# Swapping residues in a nanobody against an actinomycete ATP-binding protein

The surface this nanobody covers joins one face of a helix to a nearby strand. The helix offers acidic, polar and hydrophobic side chains, while the strand offers backbone groups that a binder loop can pair with. The target is an ATP-binding protein from Actinomycetes, possibly just one domain of it.

Target sequence: MEVKIGVTDSSRELVISSAQTPDEVEKLVTTALSQGSDQPGLLSLTDEKGRRFLVQTAKIAYVEIGIADSRRVGFGIGSDAATGAS

Starting nanobody: QVQLVESGGGSVQAGGSLRLSCAASGVTSSINNMGWFRQAPGKQREFVAAILIRDDGTYYADSVKGRFTITRDNAKNTMYLQMDSLKPEDTAVYYCNAFVLTYSSKFKPYWGQGTQVTVSS

Structure prediction before any mutation:
Amino acid sequence: MEVKIGVTDSSRELVISSAQTPDEVEKLVTTALSQGSDQPGLLSLTDEKGRRFLVQTAKIAYVEIGIADSRRVGFGIGSDAATGAS
Amino acid sequence: QVQLVESGGGSVQAGGSLRLSCAASGVTSSINNMGWFRQAPGKQREFVAAILIRDDGTYYADSVKGRFTITRDNAKNTMYLQMDSLKPEDTAVYYCNAFVLTYSSKFKPYWGQGTQVTVSS
């Protein structure tokens, strides 16, 4: 599944592939955003390959926890996939 | 739309106290956490204190531990920052911040307009 992080004043979006469940990632993000980590002011996430991604919470525009197929929701036949997947 | 409104800023002499308030309105989803950041002239915005709404866990930057206390009103979406033993280096614009979790599993930040705190020696 993917976690997307928007950064203020940047067009860049960080996309992090996680082997964890959405609920596990939500708990990690909740803890980091509330400053319960060792480094206050910093969101730290690790991807499937052990790479660390660090973002200052003051610069976060959003954190989106989603499934990889969100781009398939839209025009066309994707409505039957959305009925089954969501 | 979620709005955060700060109040309580002002000028005090070193050693004095101030209490900041932040009222959240327009919240239709769950607030995950609320907190305070500050920005002094010529510096980057820095974390001051936060509270996790789920369990009222509190967190502080090292520079303010023991001097500042964050609390919230359990009947309202209102948060307070009690600032004691103020020092000139605490001079900054203080911003209220909240992350709101939407039903689509998206955390979005909201910021207040800021309130000036000035501590003179």

All structures and binding effects described here come from prediction, and none from measurement at the bench. Numbering runs sequentially along each chain and follows no antibody scheme. Swaps always belong to the binder, and target residues are labelled as such.

At the start, the binder's CDR3 loop runs along the target strand, CDR1 and CDR2 meet the helix, and framework residues F37, F47 and W111 rest on target A58 or P40. Each mutant is made from the baseline, the best design so far, and compared with it.

## S105R+P109V

Both positions lie in CDR3. S105 rests against target I65 and shares a backbone hydrogen bond with it, while P109 sits on target A61.

Predicted binding is far weaker, and the mutant finds no reliable placement. Losing proline's rigidity could loosen the loop, but this pair alone cannot tell us which swap is responsible.

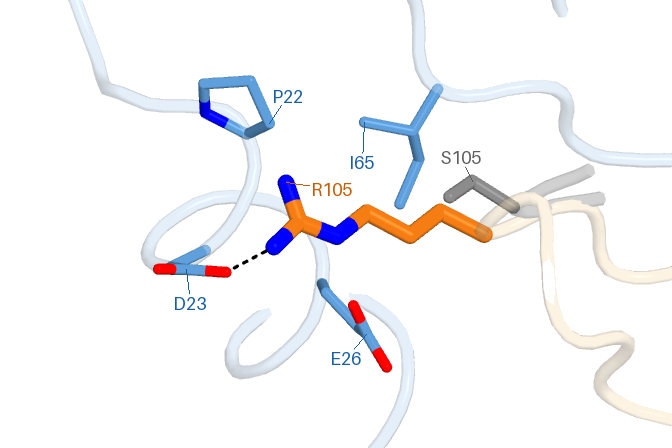
Close-up of S105R near target P22, D23, E26 and I65, with the old side chain gray, the new one orange and target residues blue. Only one of the repeated predictions is pictured each time, with dashes for its possible hydrogen bonds; the text counts only contacts that most of the models share.

## L101Y+F107L+P109I

In CDR3, L101 grazes target E26 and P109 covers target A61. F107 bridges helix and strand, touching target E26, V29, L33, V63 and I65 and pairing with the V63 backbone.

The trio is expected to hurt badly. No convincing complex forms. Leucine may fill less of the space between helix and strand than phenylalanine, though the other swaps could matter as much.

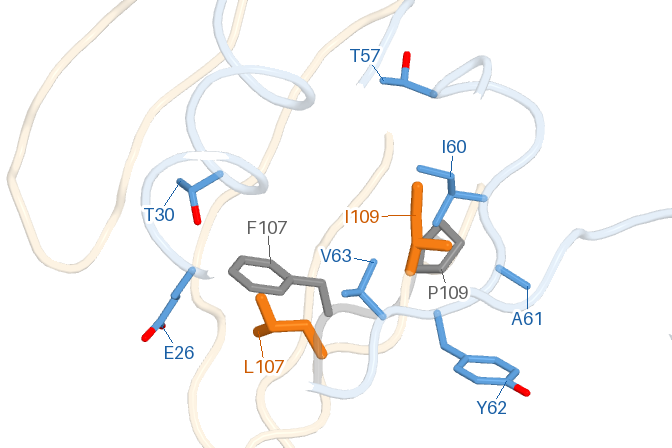
F107L and P109I beside target E26, T30, T57, I60, A61, Y62 and V63.

## K106R

CDR3 residue K106 lies against Y62 and E64 on the target strand.

Although the charge is preserved, predicted binding becomes much weaker. The binder's position is left uncertain, so there are no new contacts to explain why. Perhaps arginine's broad, flat tip fits poorly where lysine's slender chain lies comfortably.

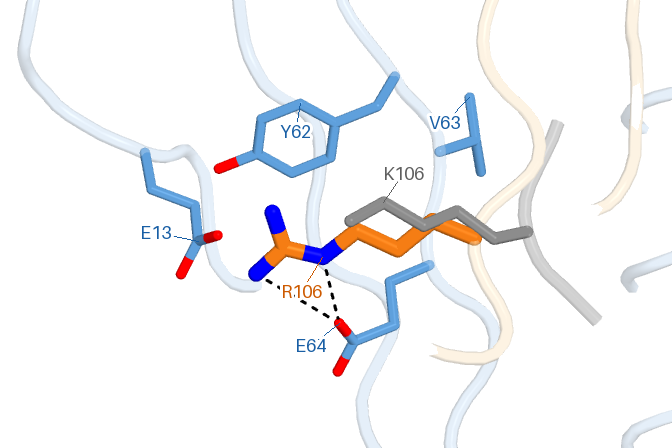
K106R with target E13, Y62, V63 and E64.

## S105R

Here S105, with its side-chain and backbone contacts to target I65, is the only residue replaced.

Predicted binding is stronger, and this mutant becomes the baseline. R105 keeps the I65 contacts, forms salt bridges with target D23 and E26, and both touches target P22 and hydrogen-bonds to its backbone. Binder L101 also settles against target E26.

Arginine probably helps by reaching an acidic end of the helix that serine is too short to engage. The result also implicates P109V in the first mutant's setback.

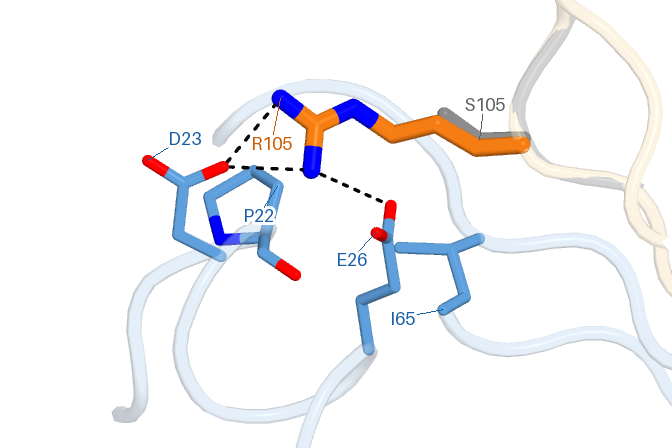
S105R among target P22, D23, E26 and I65.

## I51V+R105S

I51 in CDR2 only brushes target S34. R105 spans from target I65 to P22, D23 and E26.

This pair is expected to hurt considerably. V51 makes no lasting target contact, and S105 retains just the backbone bond to target I65. Giving up the reach to the helix is a likely cost, although I51V may add its own.

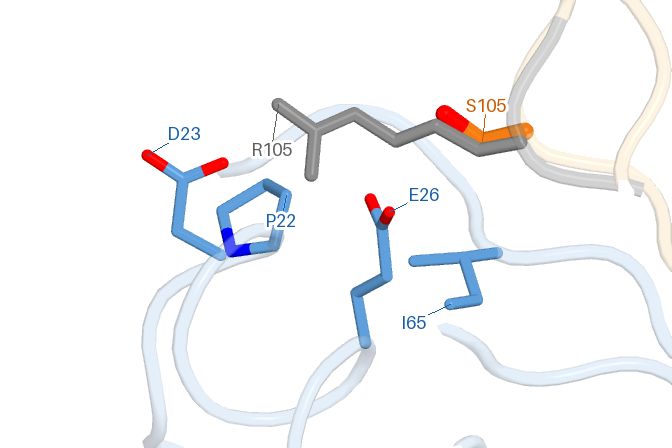
R105S shown with target P22, D23, E26 and I65.

## Y59K+F107I

CDR2 residue Y59 leans on target S34 and Q35. F107 currently touches target E26, V29, T30, L33 and V63.

With both aromatic rings gone, predicted binding is far weaker. No dependable arrangement of the chains emerges. Isoleucine may be a poor substitute for the flat ring at 107, but its effect cannot be separated from Y59K.

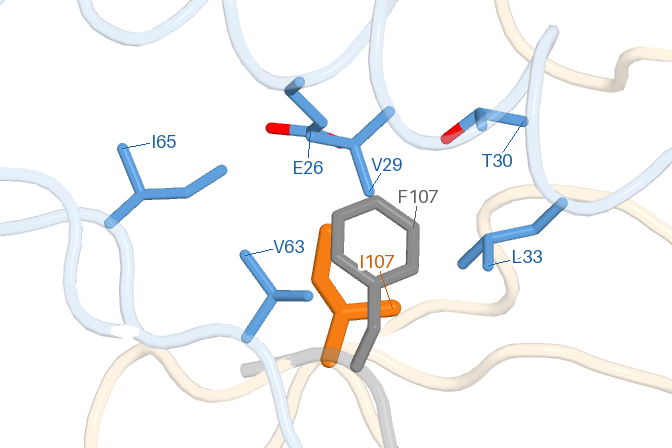
F107I against target E26, V29, T30, L33, V63 and I65.

## R105I+K108D

R105 carries the salt bridges to target D23 and E26, whereas its CDR3 neighbour K108 scarcely meets target A61.

The prediction is for much weaker binding, with no trustworthy bound position. Together the swaps remove two positive charges and add a negative one, which may be unwelcome beside the target's acidic residues.

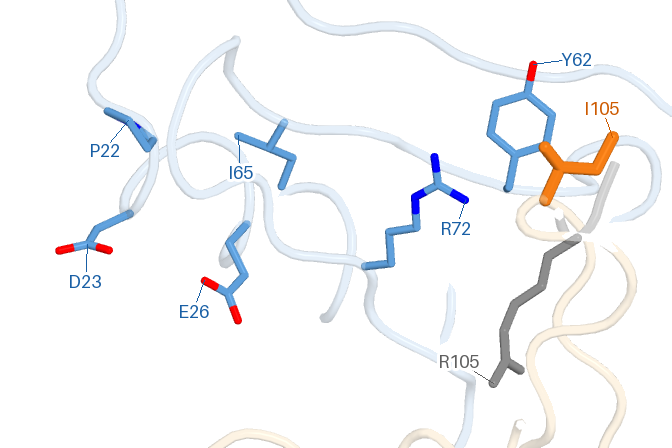
R105I with target P22, D23, E26, Y62, I65 and R72.

## V100T+T102S

Neither V100 nor T102, both in CDR3, has a consistent contact with the target.

These swaps are expected to help, and both enter the baseline. The new residues also stay off the target. Elsewhere, binder F47 picks up target Q35 and binder Y59 picks up target G36, while binder N32 loses its hydrogen bonds and packing with target T30. These shifts do not explain the gain, which might come indirectly through loop shape.

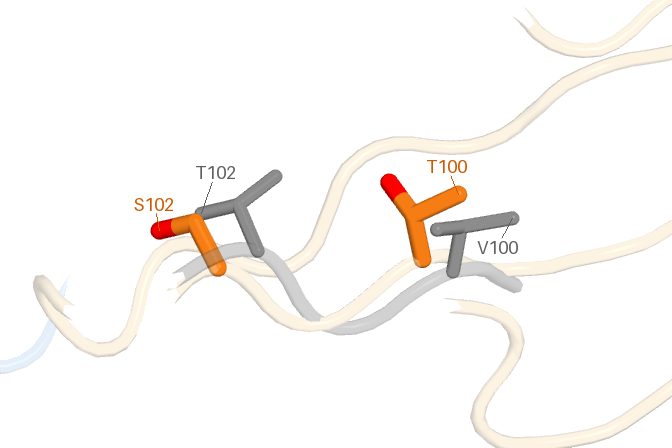
V100T and T102S, with no target residue close enough to be drawn.

## Y59Q+S104R+R105F

Y59 now rests on target Q35 and G36. In CDR3, S104 skims target I65, and R105 touches target P22 and I65 while pairing with D23 and E26.

Predicted binding is about the same, so the baseline stays. F105 loses the salt bridges but keeps the P22 and I65 contacts. Q59 adds a backbone bond to target S34 and reaches P40, while R104 still only skims I65. Gains may offset losses, or a large side chain touching P22 may supply much of what position 105 needs.

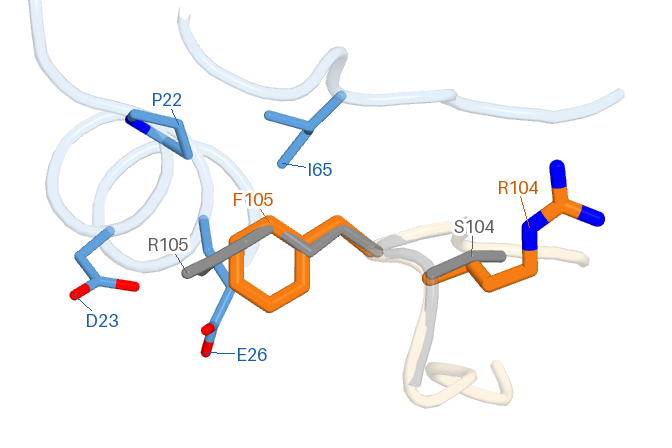
R105F and S104R near target P22, D23, E26 and I65.

## N32V

In this baseline, CDR1 residue N32 makes only glancing contact with target T30.

The swap leaves predicted binding essentially unchanged and is not kept. V32 lightly touches target T30 and S34. Binder N33 gains a hydrogen bond to S34, and contact with T30 passes from binder L52 to F107. Position 32 seems too peripheral here for its polarity to matter much.

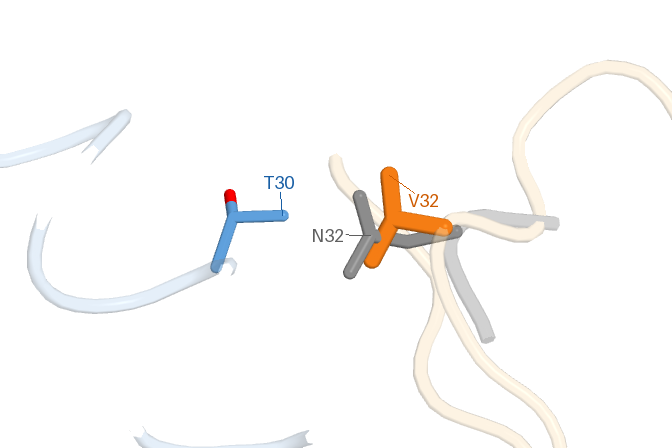
N32V next to target T30.

## F99G+K106R+P109T

These CDR3 residues all touch the target: F99 at L33 and I60, K106 at Y62 and E64, and P109 at A61.

Far weaker binding is predicted, and the complex has no well-defined geometry. K106R was damaging alone in an earlier baseline and could be enough. Removing the ring at 99 and the proline at 109 may further reduce packing and rigidity.

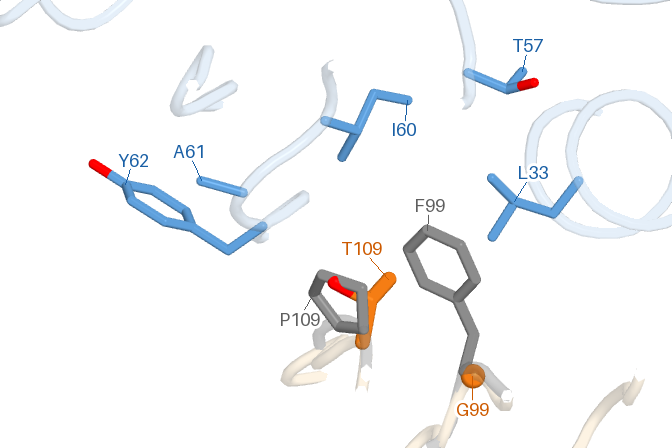
P109T and F99G laid onto the earlier design's pose, with target L33, T57, I60, A61 and Y62.

## L52F

L52 in CDR2 sits against T30 and S34 on the target helix.

Phenylalanine here is expected to hurt a great deal. It touches the same two residues, so the contacts leave the drop unexplained. One possibility is that a bulky, rigid ring is awkward against these small polar side chains.

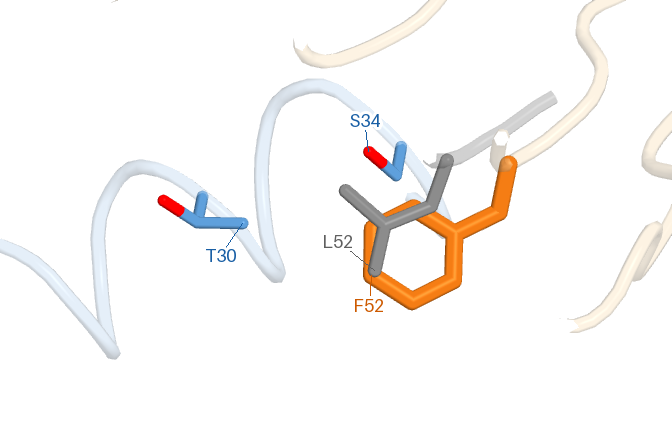
L52F beside target T30 and S34.

## Y59P+S104K

Y59 covers target Q35 and G36, and S104 is at the fringe of target I65.

Predicted binding comes out weaker. P59 keeps only Q35, and K104 remains marginal. Binder N33 loses its hold on target L33 and binder L52 leaves target T30, though binder N32 regains a hydrogen bond there. Proline may disturb the CDR2 backbone, but neither swap is tested alone.

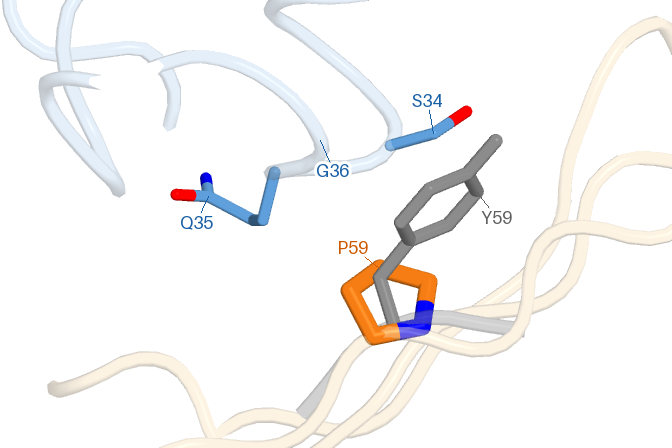
Y59P with target S34, Q35 and G36.

## N33M+F107V

CDR1 residue N33 hydrogen-bonds to the backbone of target L33 and touches L33 and S34. F107 lies across target E26, V29, L33 and V63.

This combination is expected to hurt severely, and no credible docking remains. Methionine cannot donate asparagine's side-chain hydrogen bond, and valine is much smaller than phenylalanine. Either could be the cause.

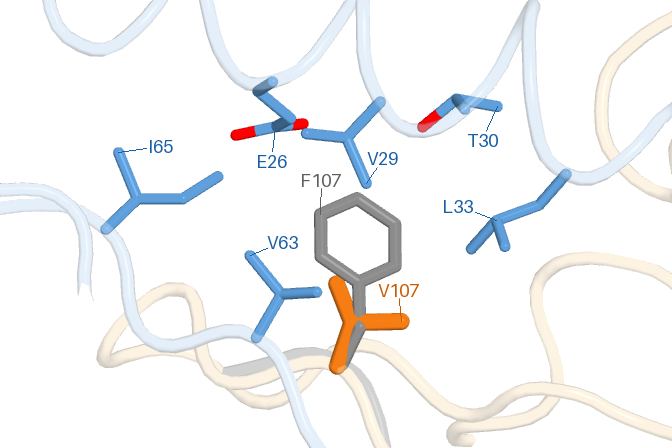
F107V facing target E26, V29, T30, L33, V63 and I65.

## N32V+L52D+Y103E

N32 just reaches target T30, L52 rests on target T30 and S34, and CDR3 residue Y103 has no regular target contact.

Stronger binding is predicted, and all three swaps join the baseline. Yet V32 and D52 only graze the helix, and E103 stays clear of the target. Binder N33 gains a hydrogen bond to target S34. Framework R45 reaches target A58, F47 trades target Q35 for G41, and binder Y59 leaves target G36.

Because N32V alone was neutral, L52D, Y103E or the combination probably matters. A small polar residue at 52 may let the binder settle more comfortably.

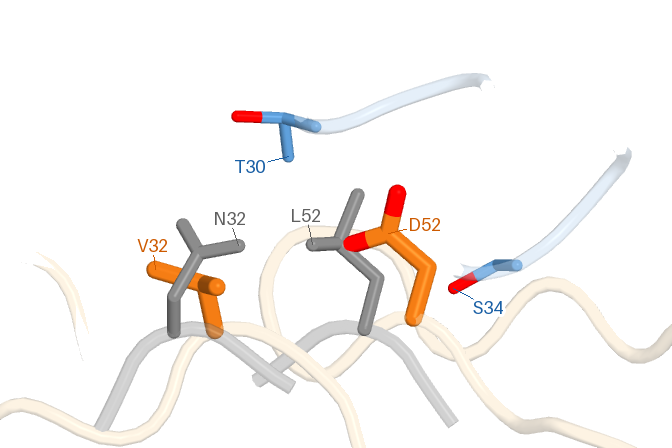
L52D and N32V near target T30 and S34.

## F99L

The CDR3 ring of F99 lies on the target's hydrophobic L33 and I60.

With leucine, predicted binding is weaker. The binder shifts, and L99 meets target T30 and S34 instead. Binder N33 moves its backbone-directed hydrogen bond from target L33 to S34 and adds a bond to Q35, while framework F37 loses target A58. The ring probably holds the binder in register by spanning L33 and I60.

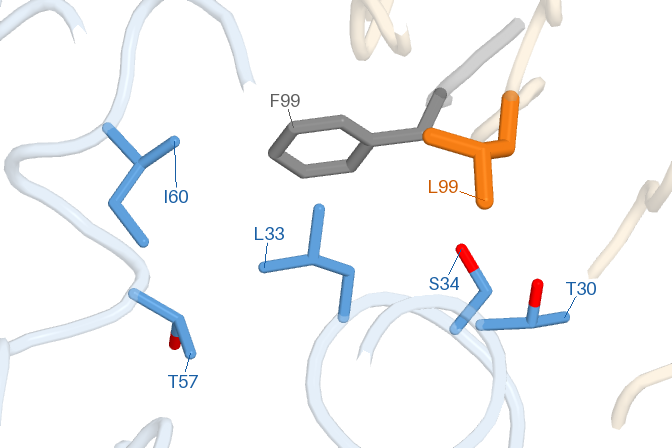
F99L with target T30, L33, S34, T57 and I60.

## D52H+S104R

D52 lightly touches target T30 and S34, as S104 does target I65.

The pair is expected to hurt substantially. H52 nevertheless hydrogen-bonds to target S34 and to the backbones of T30 and T31, while binder N33 loses its bond to S34. R104 remains marginal. S104R appeared earlier in a neutral mutant, so suspicion falls on a ring at 52, echoing L52F. Extra hydrogen bonds do not guarantee a better prediction.

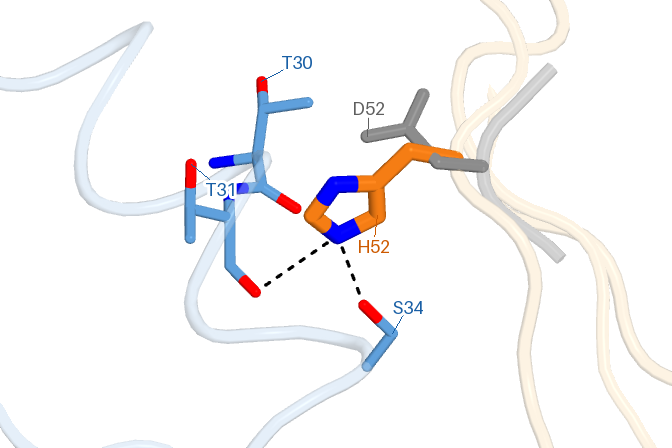
D52H beside target T30, T31 and S34.

## The resulting design

The best design overall carries N32V+L52D+V100T+T102S+Y103E+S105R. Its predicted binding is far stronger than the starting nanobody's, and its interface is modelled with confidence.

Final sequence: QVQLVESGGGSVQAGGSLRLSCAASGVTSSIVNMGWFRQAPGKQREFVAAIDIRDDGTYYADSVKGRFTITRDNAKNTMYLQMDSLKPEDTAVYYCNAFTLSESRKFKPYWGQGTQVTVSS

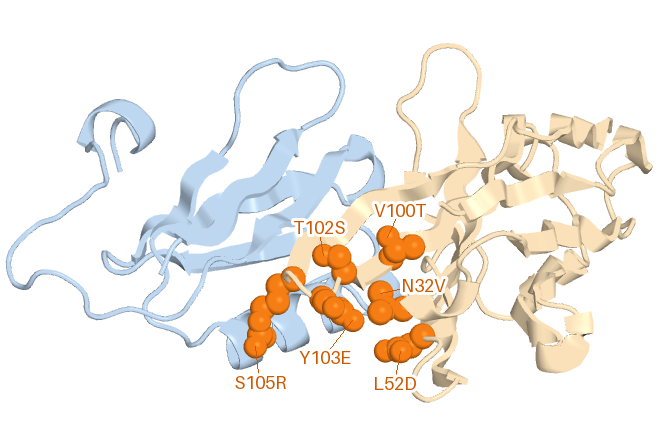
The whole final complex, with the target pale blue, the binder pale orange and side chains that differ from the start as orange spheres.

## What this target wants from a binder

The predictions favor a CDR3 that pairs with the target strand, through the backbones of binder 105 and 107, while reaching across to the helix. Arginine suits 105, where it meets target P22, D23 and E26, although phenylalanine is tolerated in one combination. Binder R54 also forms a salt bridge with target E26 in the final design.

The hydrophobic patch around target V29, L33, I60 and V63 appears to want phenylalanine at binder 99 and 107. The evidence is direct for 99, whereas 107 only ever changes alongside other positions. Lysine is favored at 106 against target Y62 and E64, and proline at 109 against target A61.

Around the edges, the favored design keeps binder N33 bonded to target L33 and S34, a small polar residue at 52, and framework contacts with target A58, P40 and G41. The predictions argue against rings at 52, arginine at 106, smaller side chains at 99 or 107, and replacing P109.